Substitutions in a minibinder against xanthine dehydrogenase

The target is xanthine dehydrogenase from Anaerotignum, possibly a single domain of it.

Target sequence: MSSAGTEQRELLRISLCPVFGEAYGRNNTIEKREIPMREAYKQLRHYLQELDWVGSGLVYEGPLQGFQFLWQEQGVLWVPEGELETAKKMLLTIGEMKSRTTCEIGENHVFVEHFGMSPRLVILGGGHISLSLVKLGKLLGFHVTVVDDRGEFANLQRFPEADCVLCGDFGQVFEEIPDLPANYYVVVTRGHQADEQCVRQILRRKYAYVGMIGSKNKVAKTKEALYKSGFRPAEVEAIHAPIGLKIGAVTPEEIAVCIAAEIIQEKNKVPVETIEDAVLDALCEKAGTTMALIVAKSGSAPREAGARMVVKDNEILAGTIGGGAVEHAAMIYGSQMPKHHIQKDVQEFVLRKEEGAKLGMVCGGSNLVYFESD

Starting binder: SREREIIEILEKIFEVIERVRRNRDEDEEELEKLFREIFRLLVKLVAVDMEYSEVIKEFSDKYEEARRRRRR

Modelled complex:
Amino acid sequence: MSSAGTEQRELLRISLCPVFGEAYGRNNTIEKREIPMREAYKQLRHYLQELDWVGSGLVYEGPLQGFQFLWQEQGVLWVPEGELETAKKMLLTIGEMKSRTTCEIGENHVFVEHFGMSPRLVILGGGHISLSLVKLGKLLGFHVTVVDDRGEFANLQRFPEADCVLCGDFGQVFEEIPDLPANYYVVVTRGHQADEQCVRQILRRKYAYVGMIGSKNKVAKTKEALYKSGFRPAEVEAIHAPIGLKIGAVTPEEIAVCIAAEIIQEKNKVPVETIEDAVLDALCEKAGTTMALIVAKSGSAPREAGARMVVKDNEILAGTIGGGAVEHAAMIYGSQMPKHHIQKDVQEFVLRKEEGAKLGMVCGGSNLVYFESD
Amino acid sequence: SREREIIEILEKIFEVIERVRRNRDEDEEELEKLFREIFRLLVKLVAVDMEYSEVIKEFSDKYEEARRRRRR
Repeated sequence: MSSAGTEQRELLRISLCPVFGEAYGRNNTIEKREIPMREAYKQLRHYLQELDWVGSGLVYEGPLQGFQFLWQEQGVLWVPEGELETAKKMLLTIGEMKSRTTCEIGENHVFVEHFGMSPRLVILGGGHISLSLVKLGKLLGFHVTVVDDRGEFANLQRFPEADCVLCGDFGQVFEEIPDLPANYYVVVTRGHQADEQCVRQILRRKYAYVGMIGSKNKVAKTKEALYKSGFRPAEVEAIHAPIGLKIGAVTPEEIAVCIAAEIIQEKNKVPVETIEDAVLDALCEKAGTTMALIVAKSGSAPREAGARMVVKDNEILAGTIGGGAVEHAAMIYGSQMPKHHIQKDVQEFVLRKEEGAKLGMVCGGSNLVYFESD
Repeated sequence: SREREIIEILEKIFEVIERVRRNRDEDEEELEKLFREIFRLLVKLVAVDMEYSEVIKEFSDKYEEARRRRRR
């Protein structure tokens, strides 16, 4: 740019050139890490297929830097070999914390996240309520599937915004629906027998929510039939029936709103963060990469915390930490870390007024970026 | 202000370079710490001015090359 800037860069290059020829001896810099970052994220990917949410505790600074374990409620799901007692002690503190917050446990600085899969809405029945519910589901960021056994109701012309429309018998169509803990099932078929059939299938699957339309009398009959089939009281009483928050809805559109509102209420009992598939896949599968993760920032907005990217060879393979100068510098640093045999580090980047605006609501703060190379 | 930040970071880098020269052949662990300090300062410099990206890449390449020569 300026002549002075060019001269400064060249002086720096010239001054750095000779430091290696005379001063640097050999030795002992590579430490073996028995539990790589990849193992932790493979375990996370596994548990996200089985559980509605997974807690993560990561020490980003302190004597245990890089220590990460997975948990739910009061139990450790996974921890590096030999470290179960360490994780149990930390869990006493972090188990009550909100996602994307930090704490200090002794000299260790711990970042807490609650992970979950992106939510999936499965609407059984293609009637009038479903027309509005598909739109609401997409607005709220759900993957939306609509199912009906009638071709005139189960098609993309009727539901152009749905991600998937399945036409099939309710007794068999569940084979085409992924069995995932992030599934929110809404049973709004045309008939009581089909509704009950769907609920019986759902109760044998993983789910985050199941709701069924019907009057109080029809709901009572359905629950009685489920008890006679041998379902446990806890399973039967978990059904939201009659479906939807009770706010006096009358029209199909208003009923769809009440259903969506009840789903929001249930979903947010444990708010979760999603991790992009591309990022998770890179962390699980790509060798010689570095993860850059925002663990904290000064100021108030937690949205930037938890942003992740995976970098290698001065390129971003997946994800983002918000763009701009900080992301560029983090990409370069993370890519070069392996050459320096630096496996883990944390760096603070000061945000300028302009960069803070690009990175969201943070004004004049800083970002702590945790780096881990495999 | 940006220029001031660059100058401040450069001054720190040159101070560490002098410490490397003074600590030549005495303490390999200390030299590793000094090289890591230079590397971290270079990334802060890139965060202020992306034109320094090539400097850090060249530094990292030379560091890696120097380590390879010592292993063999």

All structures and outcomes here are computed predictions, not measurements.

Step 1 evaluates the E64D variant; the predicted verdict is inconsequential. Glu64, on the binder's third helix, rests against target Lys339, and the shorter aspartate keeps both that contact and the negative charge. The starting design remains the incumbent.

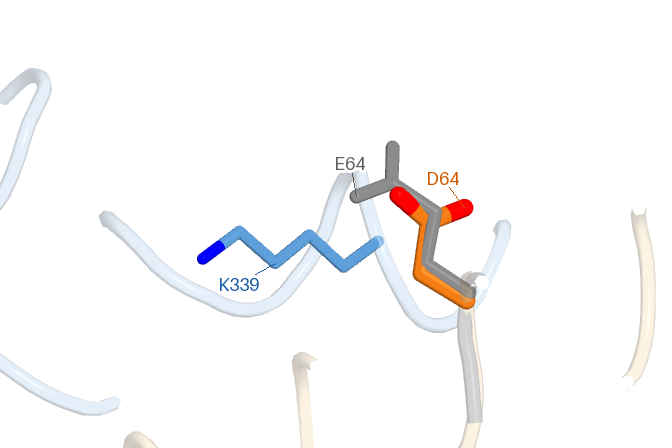
E64D beside target Lys339, with the old side chain in gray, the new one in orange and target residues in blue. In every panel, a dashed line is a polar contact in that particular model; the discussion ignores those that don't recur across predictions.

In step 2, the paired Y52F and K57E change is predicted to hurt binding. On helix 3, Phe52 loses the hydroxyl but still meets target Arg9 and Leu12, and adds Gln8. Position 57 reverses its charge and goes from touching target Asn314 to hydrogen bonding with it. These contacts do not explain the loss, and neither substitution can be singled out. Both are dropped.

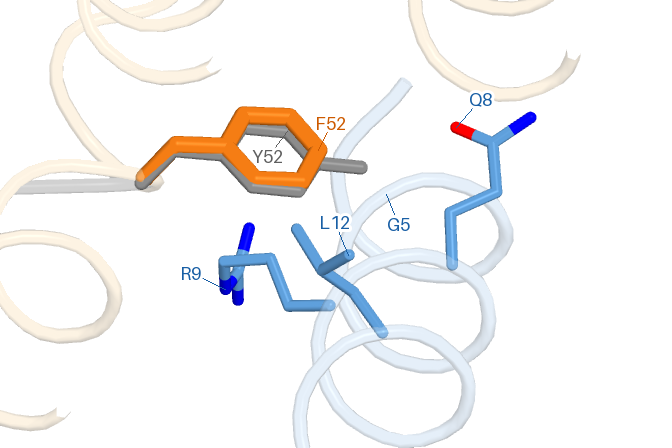
Y52F with target Gly5, Gln8, Arg9 and Leu12.

Step 3 flags V55E as probably far looser than the incumbent. Val55, on helix 3, lies against target Leu12 and Arg13, whereas the glutamate variant cannot be placed reliably on the target. Burying a charge beside the leucine likely costs more than the nearby arginine could repay. Valine stays.

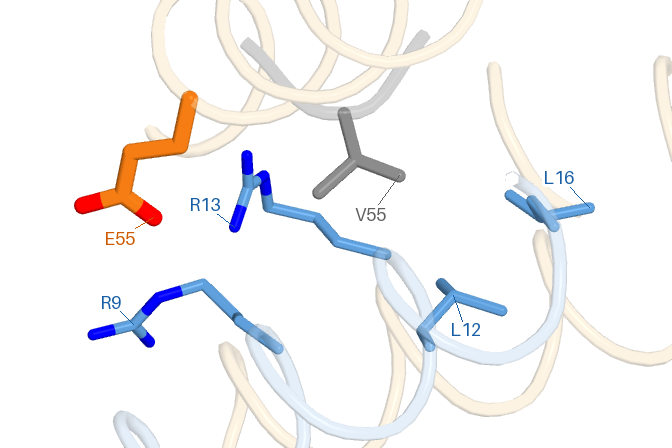
V55E laid onto the earlier design's pose, with target Arg9, Leu12, Arg13 and Leu16.

For step 4, consider D61E, which is expected to leave binding about the same. Asp61, on helix 3, forms a salt bridge with target Lys339, while the longer glutamate only grazes it. The bridge appears dispensable, although small contact shifts elsewhere could mask a cost. The incumbent stands.

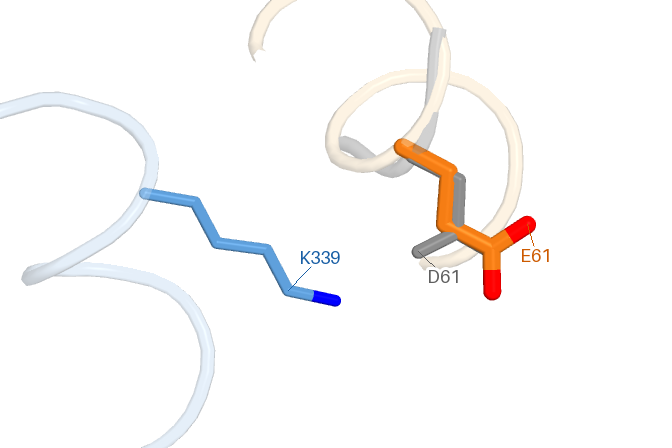
D61E beside target Lys339.

Step 5 evaluates the F39I variant; the predicted verdict is severely detrimental. From helix 2, Phe39 reaches target Tyr333, Gln336, Met337, His340 and Ile342. With isoleucine, the modelled complex has no dependable arrangement. Hydrophobicity alone seems insufficient here, as a smaller, branched side chain probably cannot fill the space of the flat ring. Phenylalanine stays.

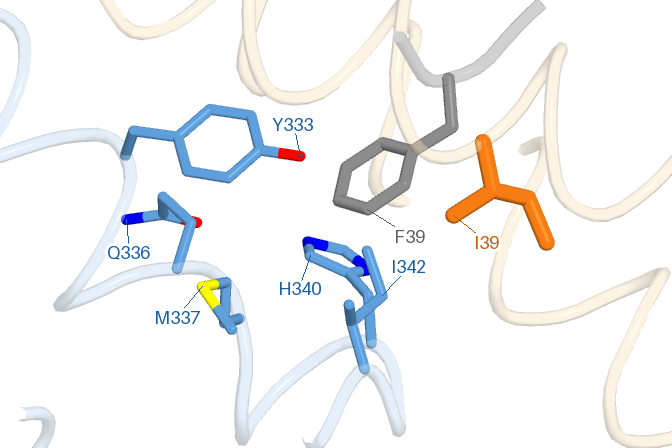
F39I among target Tyr333, Gln336, Met337, His340 and Ile342.

In step 6, the F14Y change is predicted to help binding. Phe14, on helix 1, lies along target Leu11, Leu12 and Ser15. Tyrosine preserves all of this and adds a hydrogen bond to the Leu12 backbone. That polar anchor at no cost in packing plausibly accounts for the gain, even though binder Arg67 loses its hydrogen bond to target His341. This variant becomes the incumbent.

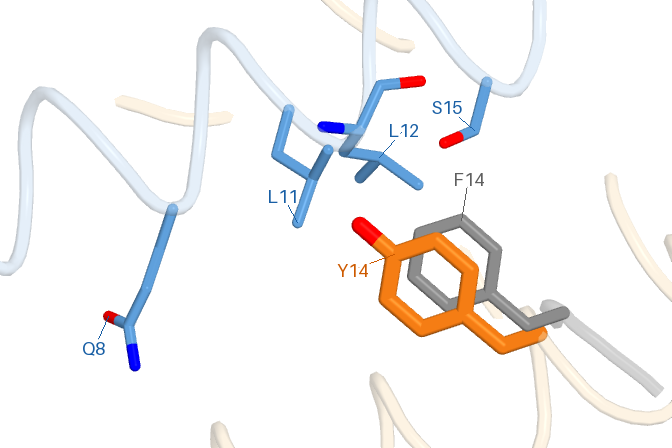
F14Y with target Gln8, Leu11, Leu12 and Ser15.

Step 7 flags M50R as probably tighter than the incumbent. Methionine and arginine both lean on target His328 from the start of helix 3, and binder Ile56 loses contact with target Ile332, so the contacts offer no clear reason. Arginine may supply similar packing with a tip better suited to water. Arg50 is carried forward with Tyr14.

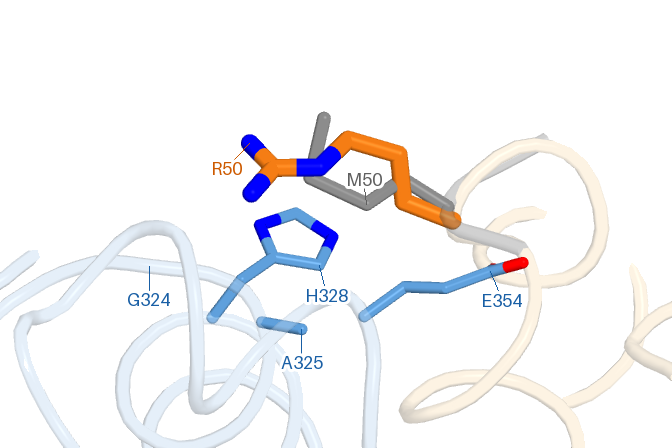
M50R with target Gly324, Ala325, His328 and Glu354.

For step 8, consider E28A, which is expected to worsen binding sharply. In the incumbent, Glu28 on helix 2 only brushes target Tyr24, Arg26 and Asn28, and alanine retains just a faint touch on Tyr24. Such light contacts hardly explain so large a loss, though a longer-range attraction to Arg26 may contribute. Glutamate stays.

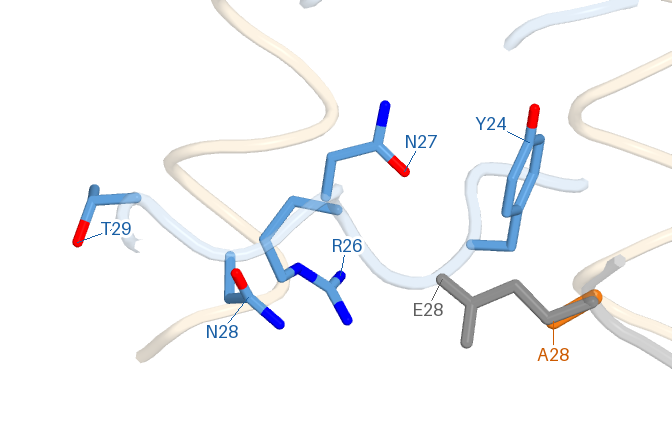
E28A near target Tyr24, Arg26, Asn27, Asn28 and Thr29.

Step 9 evaluates the L42I variant; the predicted verdict is strongly detrimental. Leu42, on helix 2, sits against target Leu16, which isoleucine scarcely reaches. The two are isomers, so shape is the likely issue: branching nearer the backbone draws bulk away from the target and suits a helix less well. The substitution is dropped.

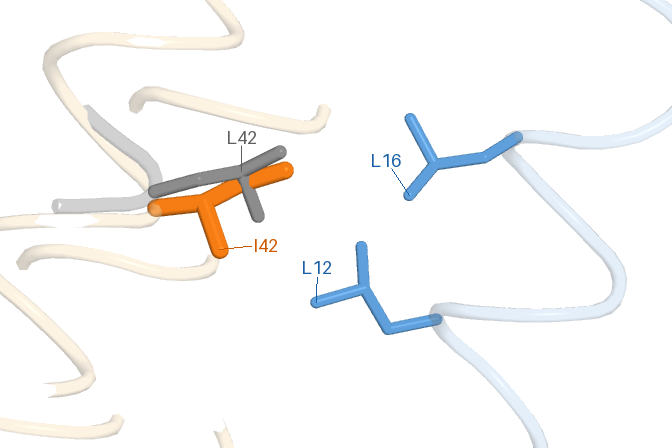
L42I with target Leu12 and Leu16.

In step 10, the combined E58D and D61A change is predicted to be roughly neutral for binding. On helix 3, Asp58 still touches target Arg13 but lacks the salt bridge Glu58 made, and Ala61 gives up the bridge to target Lys339 without finding a lasting partner. As in step 4, these charge pairs seem to add little, though new contacts from binder Lys62, Tyr63 and Arg67 may compensate. Neither substitution is kept.

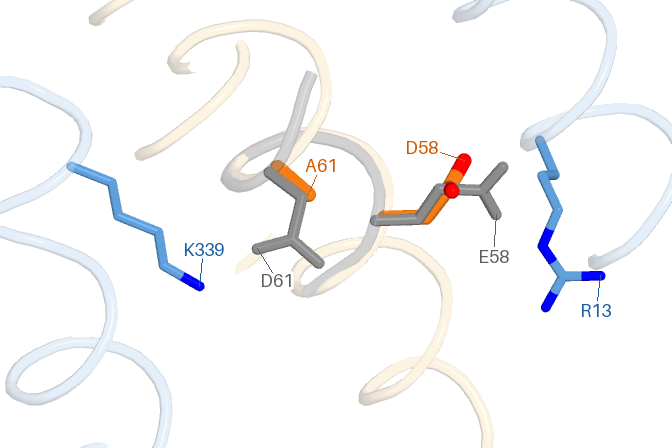
E58D and D61A with target Arg13 and Lys339.

Step 11 flags S60D as probably much looser than the incumbent. Ser60, on helix 3, nestles among target Gln336, Lys339 and His340 and hydrogen bonds to the histidine. The aspartate variant yields no trustworthy binding geometry. The site is probably too snug for a larger, charged group that must shed its water, even with a lysine close by. Serine stays.

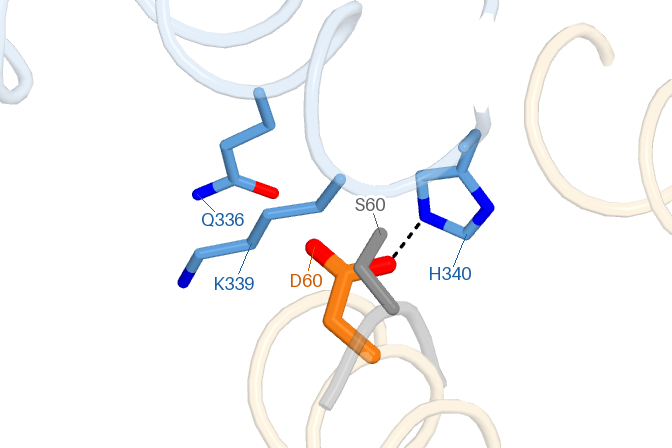
S60D with target Gln336, Lys339 and His340.

For step 12, consider V43A together with R67W, a pairing expected to improve binding. On helix 2, Ala43 keeps valine's contacts with target Tyr333 and Phe349 but loses Ala329, while binder Arg40 settles against Tyr333. Late in helix 3, Trp67 keeps arginine's contact with target His341 and loses Tyr24. Alanine may ease crowding and favor the helix, and tryptophan may offer the histidine a broader surface, but their effects cannot be separated. Both enter the incumbent.

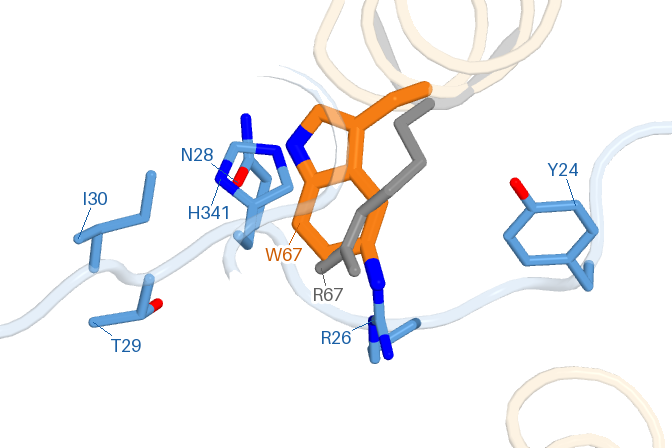
R67W with target Tyr24, Arg26, Asn28, Thr29, Ile30 and His341.

Step 13 evaluates the W67Y variant; the predicted verdict is inconsequential. Tyrosine meets target His341 just as tryptophan does. Elsewhere, binder Glu5 gains a salt bridge to target Arg352, and binder Arg40 loses a hydrogen bond to the target's Val346 backbone. Either ring seems acceptable, which leaves open which substitution drove step 12. Trp67 stays.

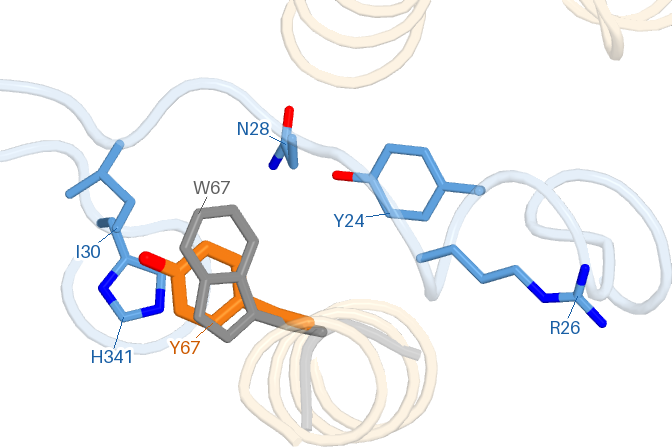
W67Y with target Tyr24, Arg26, Asn28, Ile30 and His341.

The best design overall is that of step 12, carrying F14Y, V43A, M50R and R67W. Its interface is modelled with confidence, and its predicted binding is far better than the starting design's.

Final binder: SREREIIEILEKIYEVIERVRRNRDEDEEELEKLFREIFRLLAKLVAVDREYSEVIKEFSDKYEEAWRRRRR

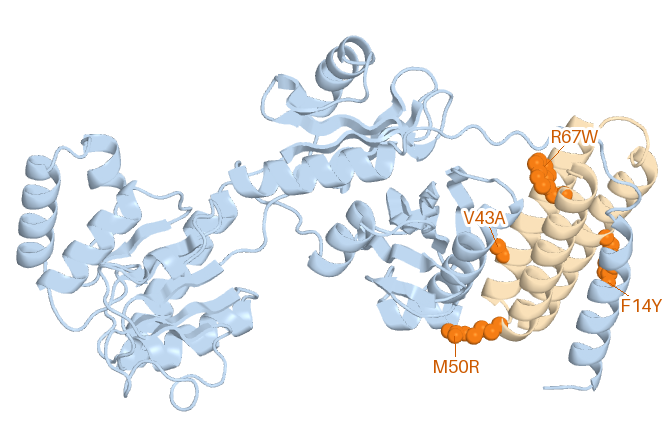
The final complex, with the target in pale blue, the binder in pale orange and side chains that differ from the start as orange spheres.

Against this target, the predictions favor close fit on two surfaces. Along the target helix bearing Leu12 and Leu16, they favor leucine at binder position 42, nonpolar valine at 55, and tyrosine at 14, which both packs and bonds to the backbone. Around target Tyr333 to Ile342, they favor a phenylalanine ring at binder position 39 and a small, neutral hydrogen bonder such as serine at 60.

Elsewhere on the binder, they prefer arginine at 50 and glutamate at 28, for less evident reasons, and alanine at 43 alongside tryptophan or tyrosine at 67. The acidic positions 58, 61 and 64 tolerate the substitutions tried. The predictions argue against a negative charge at 55 or 60, isoleucine at 39 or 42, alanine at 28, and Phe52 combined with Glu57.